Q: What is the target?

A: Ribonuclease P protein component 4 from Methanosarcina mazei, part of the enzyme that trims precursor tRNA.

Q: Here is the target sequence: MPRAARKQQKNLIQNIAVQRMWRLFERAKVELPENPERSRHYVQLIRNISMRNRISIPREIKSRICKHCYSFLTPGYNARYRLNEGFVVITCEHCGKEMRYPYKKLK

And here is the starting design, a 76-residue minibinder: MKKKIKKLIKEHLKDPENWTVDLRPDPKNGPGWTRVTVRSKKAESPFYVNESNSEKMLDLVADLIVTMAEEVDENQ

Co-folded model of the target and the binder:
């Protein structure tokens, strides 16, 4: 393969992996109310793609999953949000643990 | 804060007239905390805000309200 084509192929593989993470994100979201165990499984698959491809999980997805129990987090359903100066504290209702993010990392 | 949140509800939600927003002090979290309660027929959620007039804070509150509406109210 030409050098430019190899760079394009690597970018394409990373884009496909990120697209798969977003599709699994949507599945985790849809399954959460009736099938929370299946929703957590989709979150585990997102983590697997990230580790397997050595690609960071997008910040928007990362803030929507619990680091501790891998529950998908929906505001007003299974997650509480406390907004402070410069930080957001997210409490997972499933495991009770907190995650703290600066505003810059959420956007 | 209340006016901007109502504007964002009107712009982004299918049934904006079915949503109400109530803001009151929240002394349990201490001075400067505001409890923002958002209600519809199917859903009610408090959000706790310490920077009530920050532009970035209001944008984040609006994003959370839209997310709640799309993922909780519309599913039920």

Where is the site?

A: It spans a target strand from Arg80 to Asn84, nearby loops carrying Pro75, Glu85 and Tyr103, and helical residues including Lys29 and Arg64. All structures and binding effects discussed here are computed, not measured.

Q: What happens when the binder takes Asn29 to Ser, Val61 to Ala and Leu64 to Phe?

A: Predicted binding is reduced. Position 29 is in a loop and the others are in helix 2. Neither the start nor this mutant can be placed reliably on the target, so no contacts explain the difference. The start remains the working design.

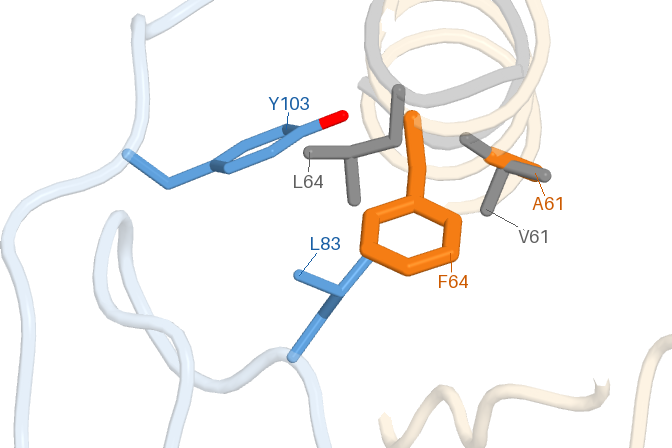
Leu64 to Phe and Val61 to Ala near target Leu83 and Tyr103, with old side chains gray, new ones orange and target residues blue. Dashes in these pictures mark polar contacts in a single prediction; the text follows the consensus of the predictions, so the two can differ.

Q: What about Trp33 to Glu, Phe47 to Leu and Tyr48 to Glu?

A: The predicted effect is negative, and the mutations are dropped. Strands 2 and 3 lose aromatic rings and gain negative charge, but with the binding position still uncertain, the cause is unclear.

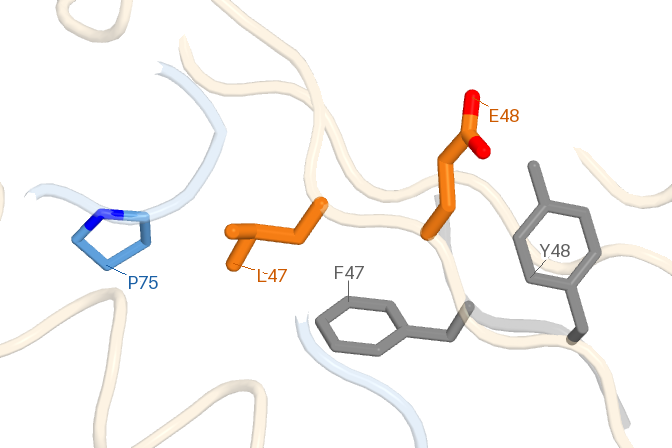
Tyr48 to Glu and Phe47 to Leu, shown with target Pro75.

Q: And Asn50 to Tyr alone?

A: This also reduces predicted binding. A ring replaces a small amide on strand 3 without giving the binder a definite place to sit, so Asn50 stays.

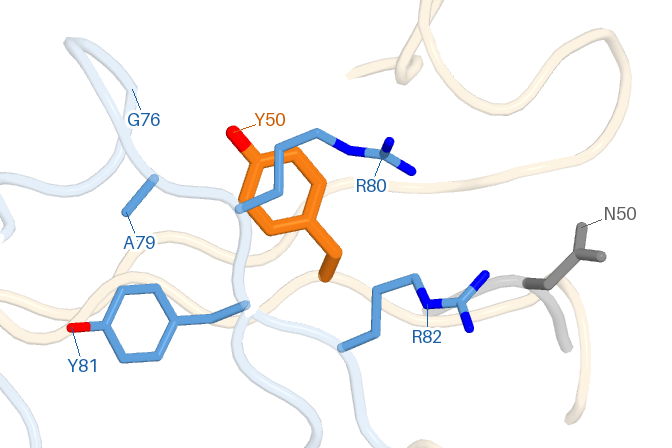
Asn50 to Tyr, with target Arg80, Tyr81 and Arg82.

Q: How do Trp33 to His, Glu51 to Tyr and Met57 to Trp fare?

A: Their predicted effect is negative. They redistribute aromatic bulk across strand 2, a loop and helix 2, but leave no dependable contacts to interpret. None is kept.

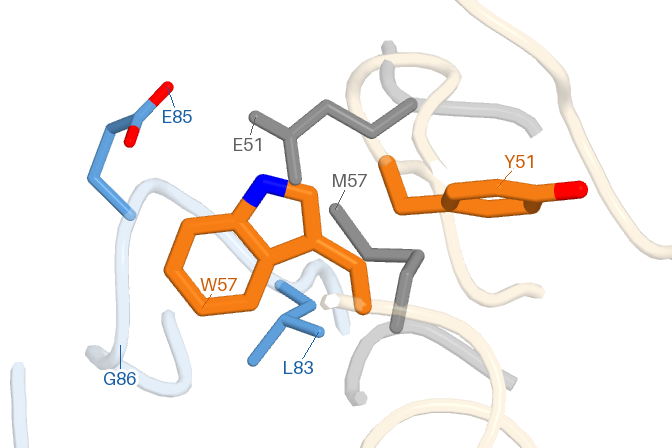
Met57 to Trp and Glu51 to Tyr, with target Leu83, Glu85 and Gly86.

Q: What does Thr67 to Arg do?

A: Predicted binding is reduced relative to the start, which remains the working design. Helix 2 gains a long, positive side chain, and the binder's placement stays unresolved.

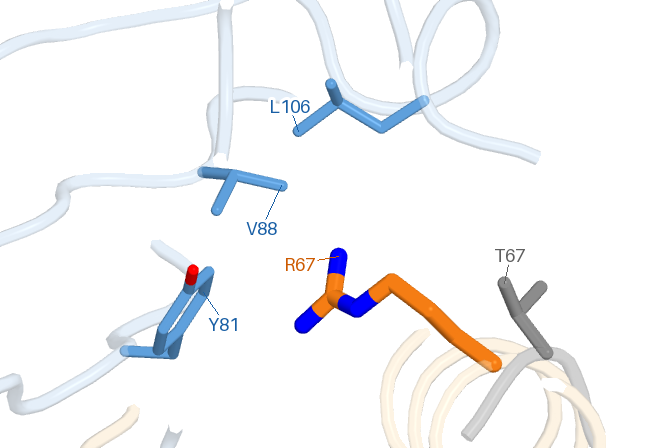
Thr67 to Arg, with target Tyr81, Val88 and Leu106.

Q: And Leu60 to Glu?

A: The modelled interface improves greatly, and the binder now takes a defined position. Glu60, on helix 2, rests against target Tyr103 and Lys107. A polar side chain plausibly suits this lysine-rich end of the target better than leucine does, although no salt bridge is predicted for it. This single mutation accounts for the gain, and the mutant becomes the working design.

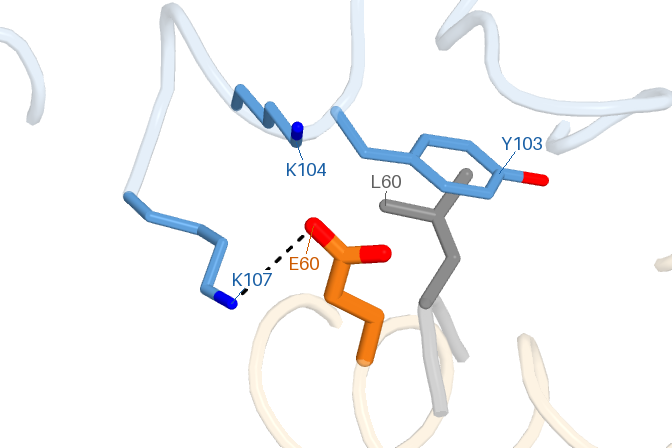
Leu60 to Glu, with target Tyr103, Lys104 and Lys107.

Q: From there, what comes of Val38 to Leu, Ser52 to Gly and Asn75 to Ala?

A: Predicted binding is sharply reduced, and the defined position is lost. In the working design, loop residue Ser52 hydrogen-bonds to target Asn84 and the backbone of Glu85, while Asn75 on helix 2 lies against target Lys29. Val38, on strand 2, has no consistent target partner. Trimming the contacting side chains may be responsible, though an effect of Leu38 on the fold cannot be excluded. All are dropped.

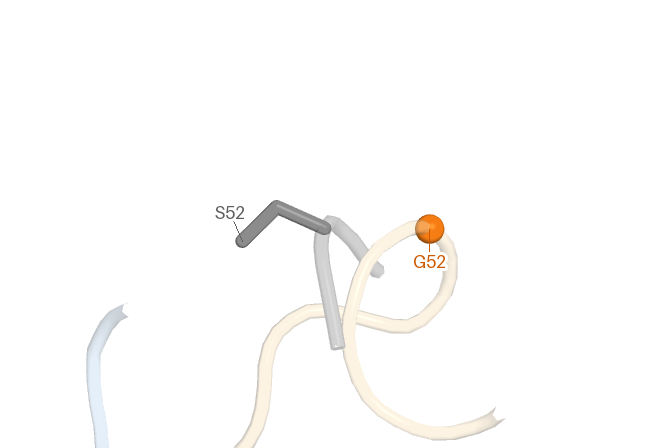
Ser52 to Gly, with no target residue near enough to draw.

Q: What about Pro46 to Tyr, Ser52 to Lys and Leu64 to Val?

A: The modelled interface deteriorates severely, leaving no reliable arrangement, so the working design stands. Before mutation, Pro46 on strand 3 meets target Pro75 and Gly76, and Leu64 nestles against target Leu83, Tyr103 and Leu106. Tyrosine may crowd the first patch, valine may underfill the second, and lysine may fail to reproduce the hydrogen bonds of Ser52.

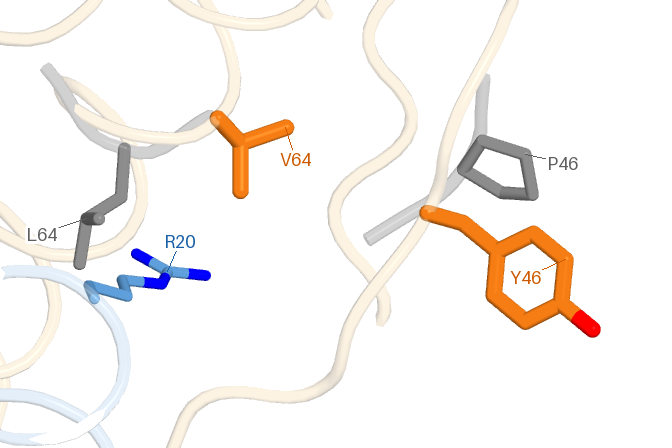
Leu64 to Val and Pro46 to Tyr, shown with target Arg20.

Q: How does Val72 to Glu turn out?

A: Its predicted effect is strongly negative, and Val72 stays. This helix 2 valine only grazes target Arg64 and Pro75, yet with glutamate the binder no longer docks convincingly. Such light contacts do not explain so large a loss. Perhaps a charge is poorly accommodated here, even with an arginine nearby.

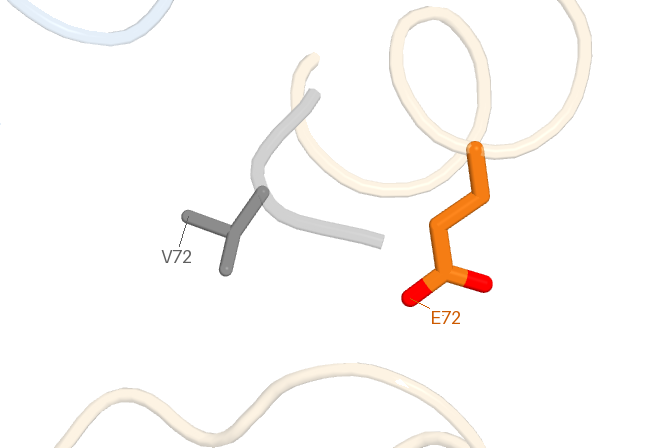
Val72 to Glu, with no target residue within drawing distance.

Q: And Glu44 to Trp, Ser52 to Lys and Leu64 to Ile?

A: Predicted binding is greatly reduced, with placement again uncertain, and nothing carries forward. Glu44 on strand 3 merely brushes target Pro75. Isoleucine keeps position 64 hydrophobic, but its branching may fit less well against target Leu83 and Tyr103. Each mutant replacing Ser52 has fared badly, which suggests that its hydrogen bonds matter in this design, although none isolates it.

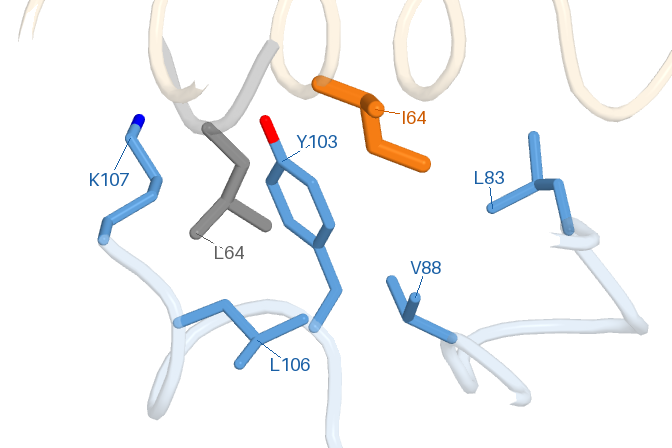
Leu64 to Ile, with target Leu83, Val88, Tyr103 and Leu106.

Q: What follows from Asn53 to Ile, Glu60 to Asn and Val61 to Ala?

A: The modelled interface improves slightly, making this the working design. Loop position 53 trades hydrogen bonds to target Tyr103 and the Leu83 backbone for packing against Asn84 and Glu85. Asn60 still touches target Tyr103 and hydrogen-bonds to Lys107, suggesting that a negative charge is not essential there. Ala61 only skims target Leu83 and Tyr103, where valine makes fuller contact.

Elsewhere, binder Val49 gains contact with target Leu83, and binder Asn50 and Ser54 gain hydrogen bonds to target Asn84 and Glu85, respectively. Binder Trp33 loses its packing and Ser52 its hydrogen bond with target Asn84, while Pro46 releases target Pro75. No single mutation can be credited with the small net gain.

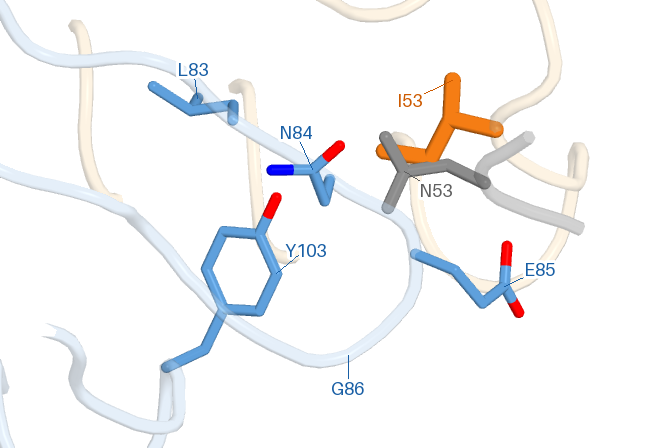
Asn53 to Ile, with target Leu83, Asn84, Glu85 and Tyr103.

Q: What does Asn29 to Ser do on its own?

A: Predicted binding is essentially unchanged. Asn29 lightly touches target Arg80 and Arg82, whereas serine hydrogen-bonds to Arg80. Binder Asp26 gains a salt bridge to that arginine, Trp33 regains target Asn84, and Asn75 bonds to the backbone of target Lys29, but Asn60 loses its bond to target Lys107. New contacts need not add up to a benefit, and Asn29 stays.

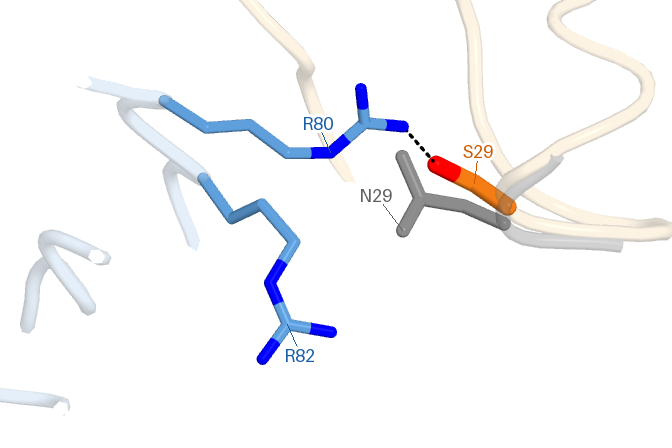
Asn29 to Ser, with target Arg80 and Arg82.

Q: How about Met57 to Leu, Asp63 to Glu and Leu64 to Phe?

A: Predicted binding is improved, and these helix 2 mutations all join the working design. Leu57 keeps contact with target Glu85 and exchanges Tyr103 for Lys104. With the longer Glu63, the salt bridge moves from target Lys107 to Lys105. Phe64 retains target Leu83, Val88 and Tyr103 and reaches Tyr81 instead of Leu106, so its ring may fill this hydrophobic patch better.

Binder Pro46, Asn60 and Met68 gain packing with target Pro75, Lys104 and Ser63, respectively, while binder Val49, Asn50 and Asn60 give up some contacts. The credit cannot be divided. Phe64 and Ala61 both appear in the unsuccessful first mutant, so their value probably depends on the surrounding sequence.

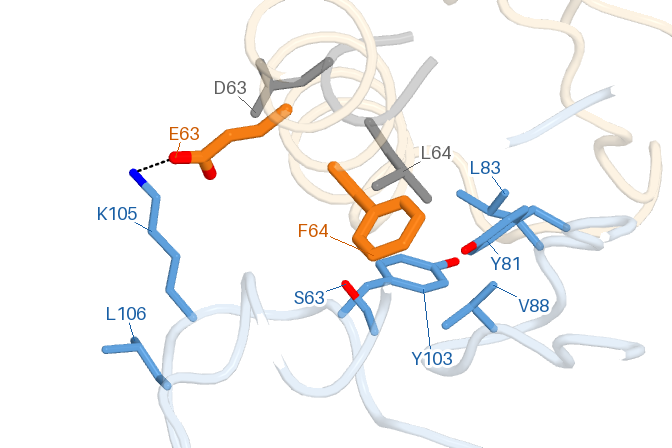
Leu64 to Phe and Asp63 to Glu, with target Tyr81, Leu83, Val88, Tyr103 and Lys105.

Q: What happens with Asn50 to Leu, Ser54 to Tyr and Phe64 to Asn?

A: The modelled interface deteriorates drastically, and the mutant, which has no settled position, is discarded. Leucine cannot make the side-chain hydrogen bond from Asn50 to target Asn84. Tyrosine may be too bulky where loop residue Ser54 bonds to target Glu85, and Asn64 offers a small polar group to a hydrophobic patch. Any of these could contribute.

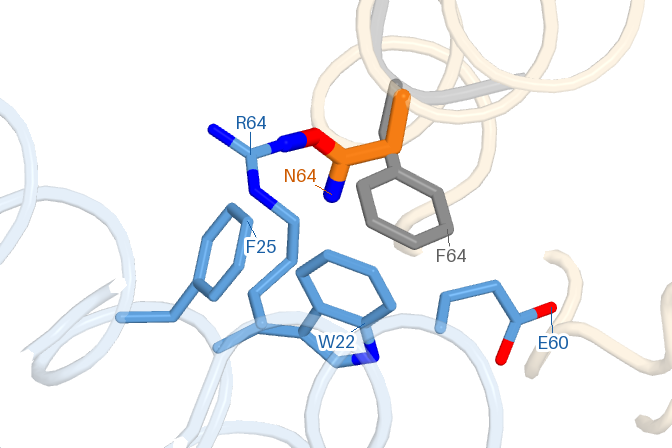
Phe64 to Asn, with the old binder overlaid on the mutant's pose near target Trp22, Phe25, Glu60 and Arg64.

Q: And Trp33 to Tyr, Tyr48 to Val and Ala61 to Ile?

A: The predicted effect is heavily negative, with no trustworthy docking, so none is kept. In the working design, Trp33 lies against target Arg82 and Asn84. Tyr48 lies against target Arg80 and Arg82 while pairing its backbone with Tyr81 and Leu83. Smaller side chains could weaken the support for that pairing, and isoleucine may crowd target Tyr103, which Ala61 touches. These possibilities cannot be separated.

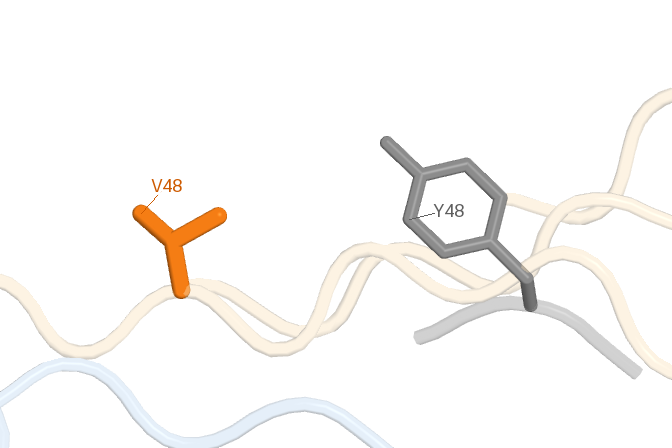
Tyr48 to Val, with no target residue close enough to show.

Q: Which design is best overall?

A: The one carrying Asn53 to Ile, Met57 to Leu, Leu60 to Asn, Val61 to Ala, Asp63 to Glu and Leu64 to Phe. Its predicted binding is greatly improved over the start, and its interface is modelled with confidence.

Its sequence is: MKKKIKKLIKEHLKDPENWTVDLRPDPKNGPGWTRVTVRSKKAESPFYVNESISEKLLDNAAEFIVTMAEEVDENQ

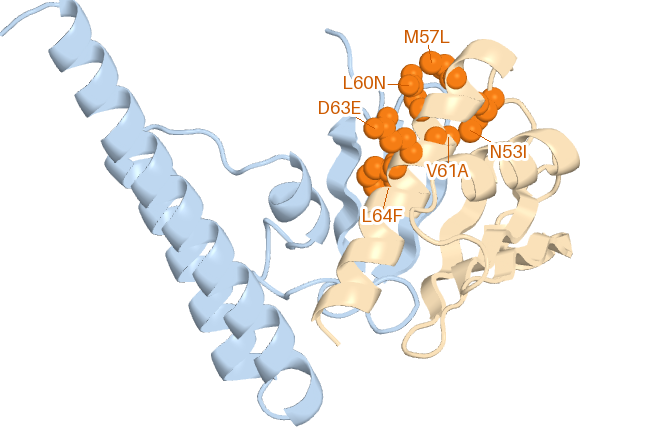
The whole final complex, with the target pale blue, the binder pale orange and side chains that differ from the start as orange spheres.

Q: What does this target want from a binder?

A: The predictions favor a strand that pairs with the target's backbone at Tyr81 and Leu83, here through binder Tyr48 and Asn50. Aromatic side chains at binder positions 33, 47 and 48 cover that target strand, while small polar ones at 50 and 54 hydrogen-bond to target Asn84 and Glu85.

Alongside it, they favor a helix with a large hydrophobic residue at 64, facing target Tyr81, Leu83, Val88 and Tyr103, and acidic residues at 63 and 71 to meet target Lys105 and the Lys29 and Arg64 pair, respectively. The clearest evidence supports a polar residue in place of leucine at binder position 60.

They disfavor glutamate at binder position 72. More tentatively, because those mutations come in groups, they also disfavor replacing Ser52, shrinking the strand aromatics, putting hydrophobic or bulky groups at 50 and 54, or making position 64 small or polar.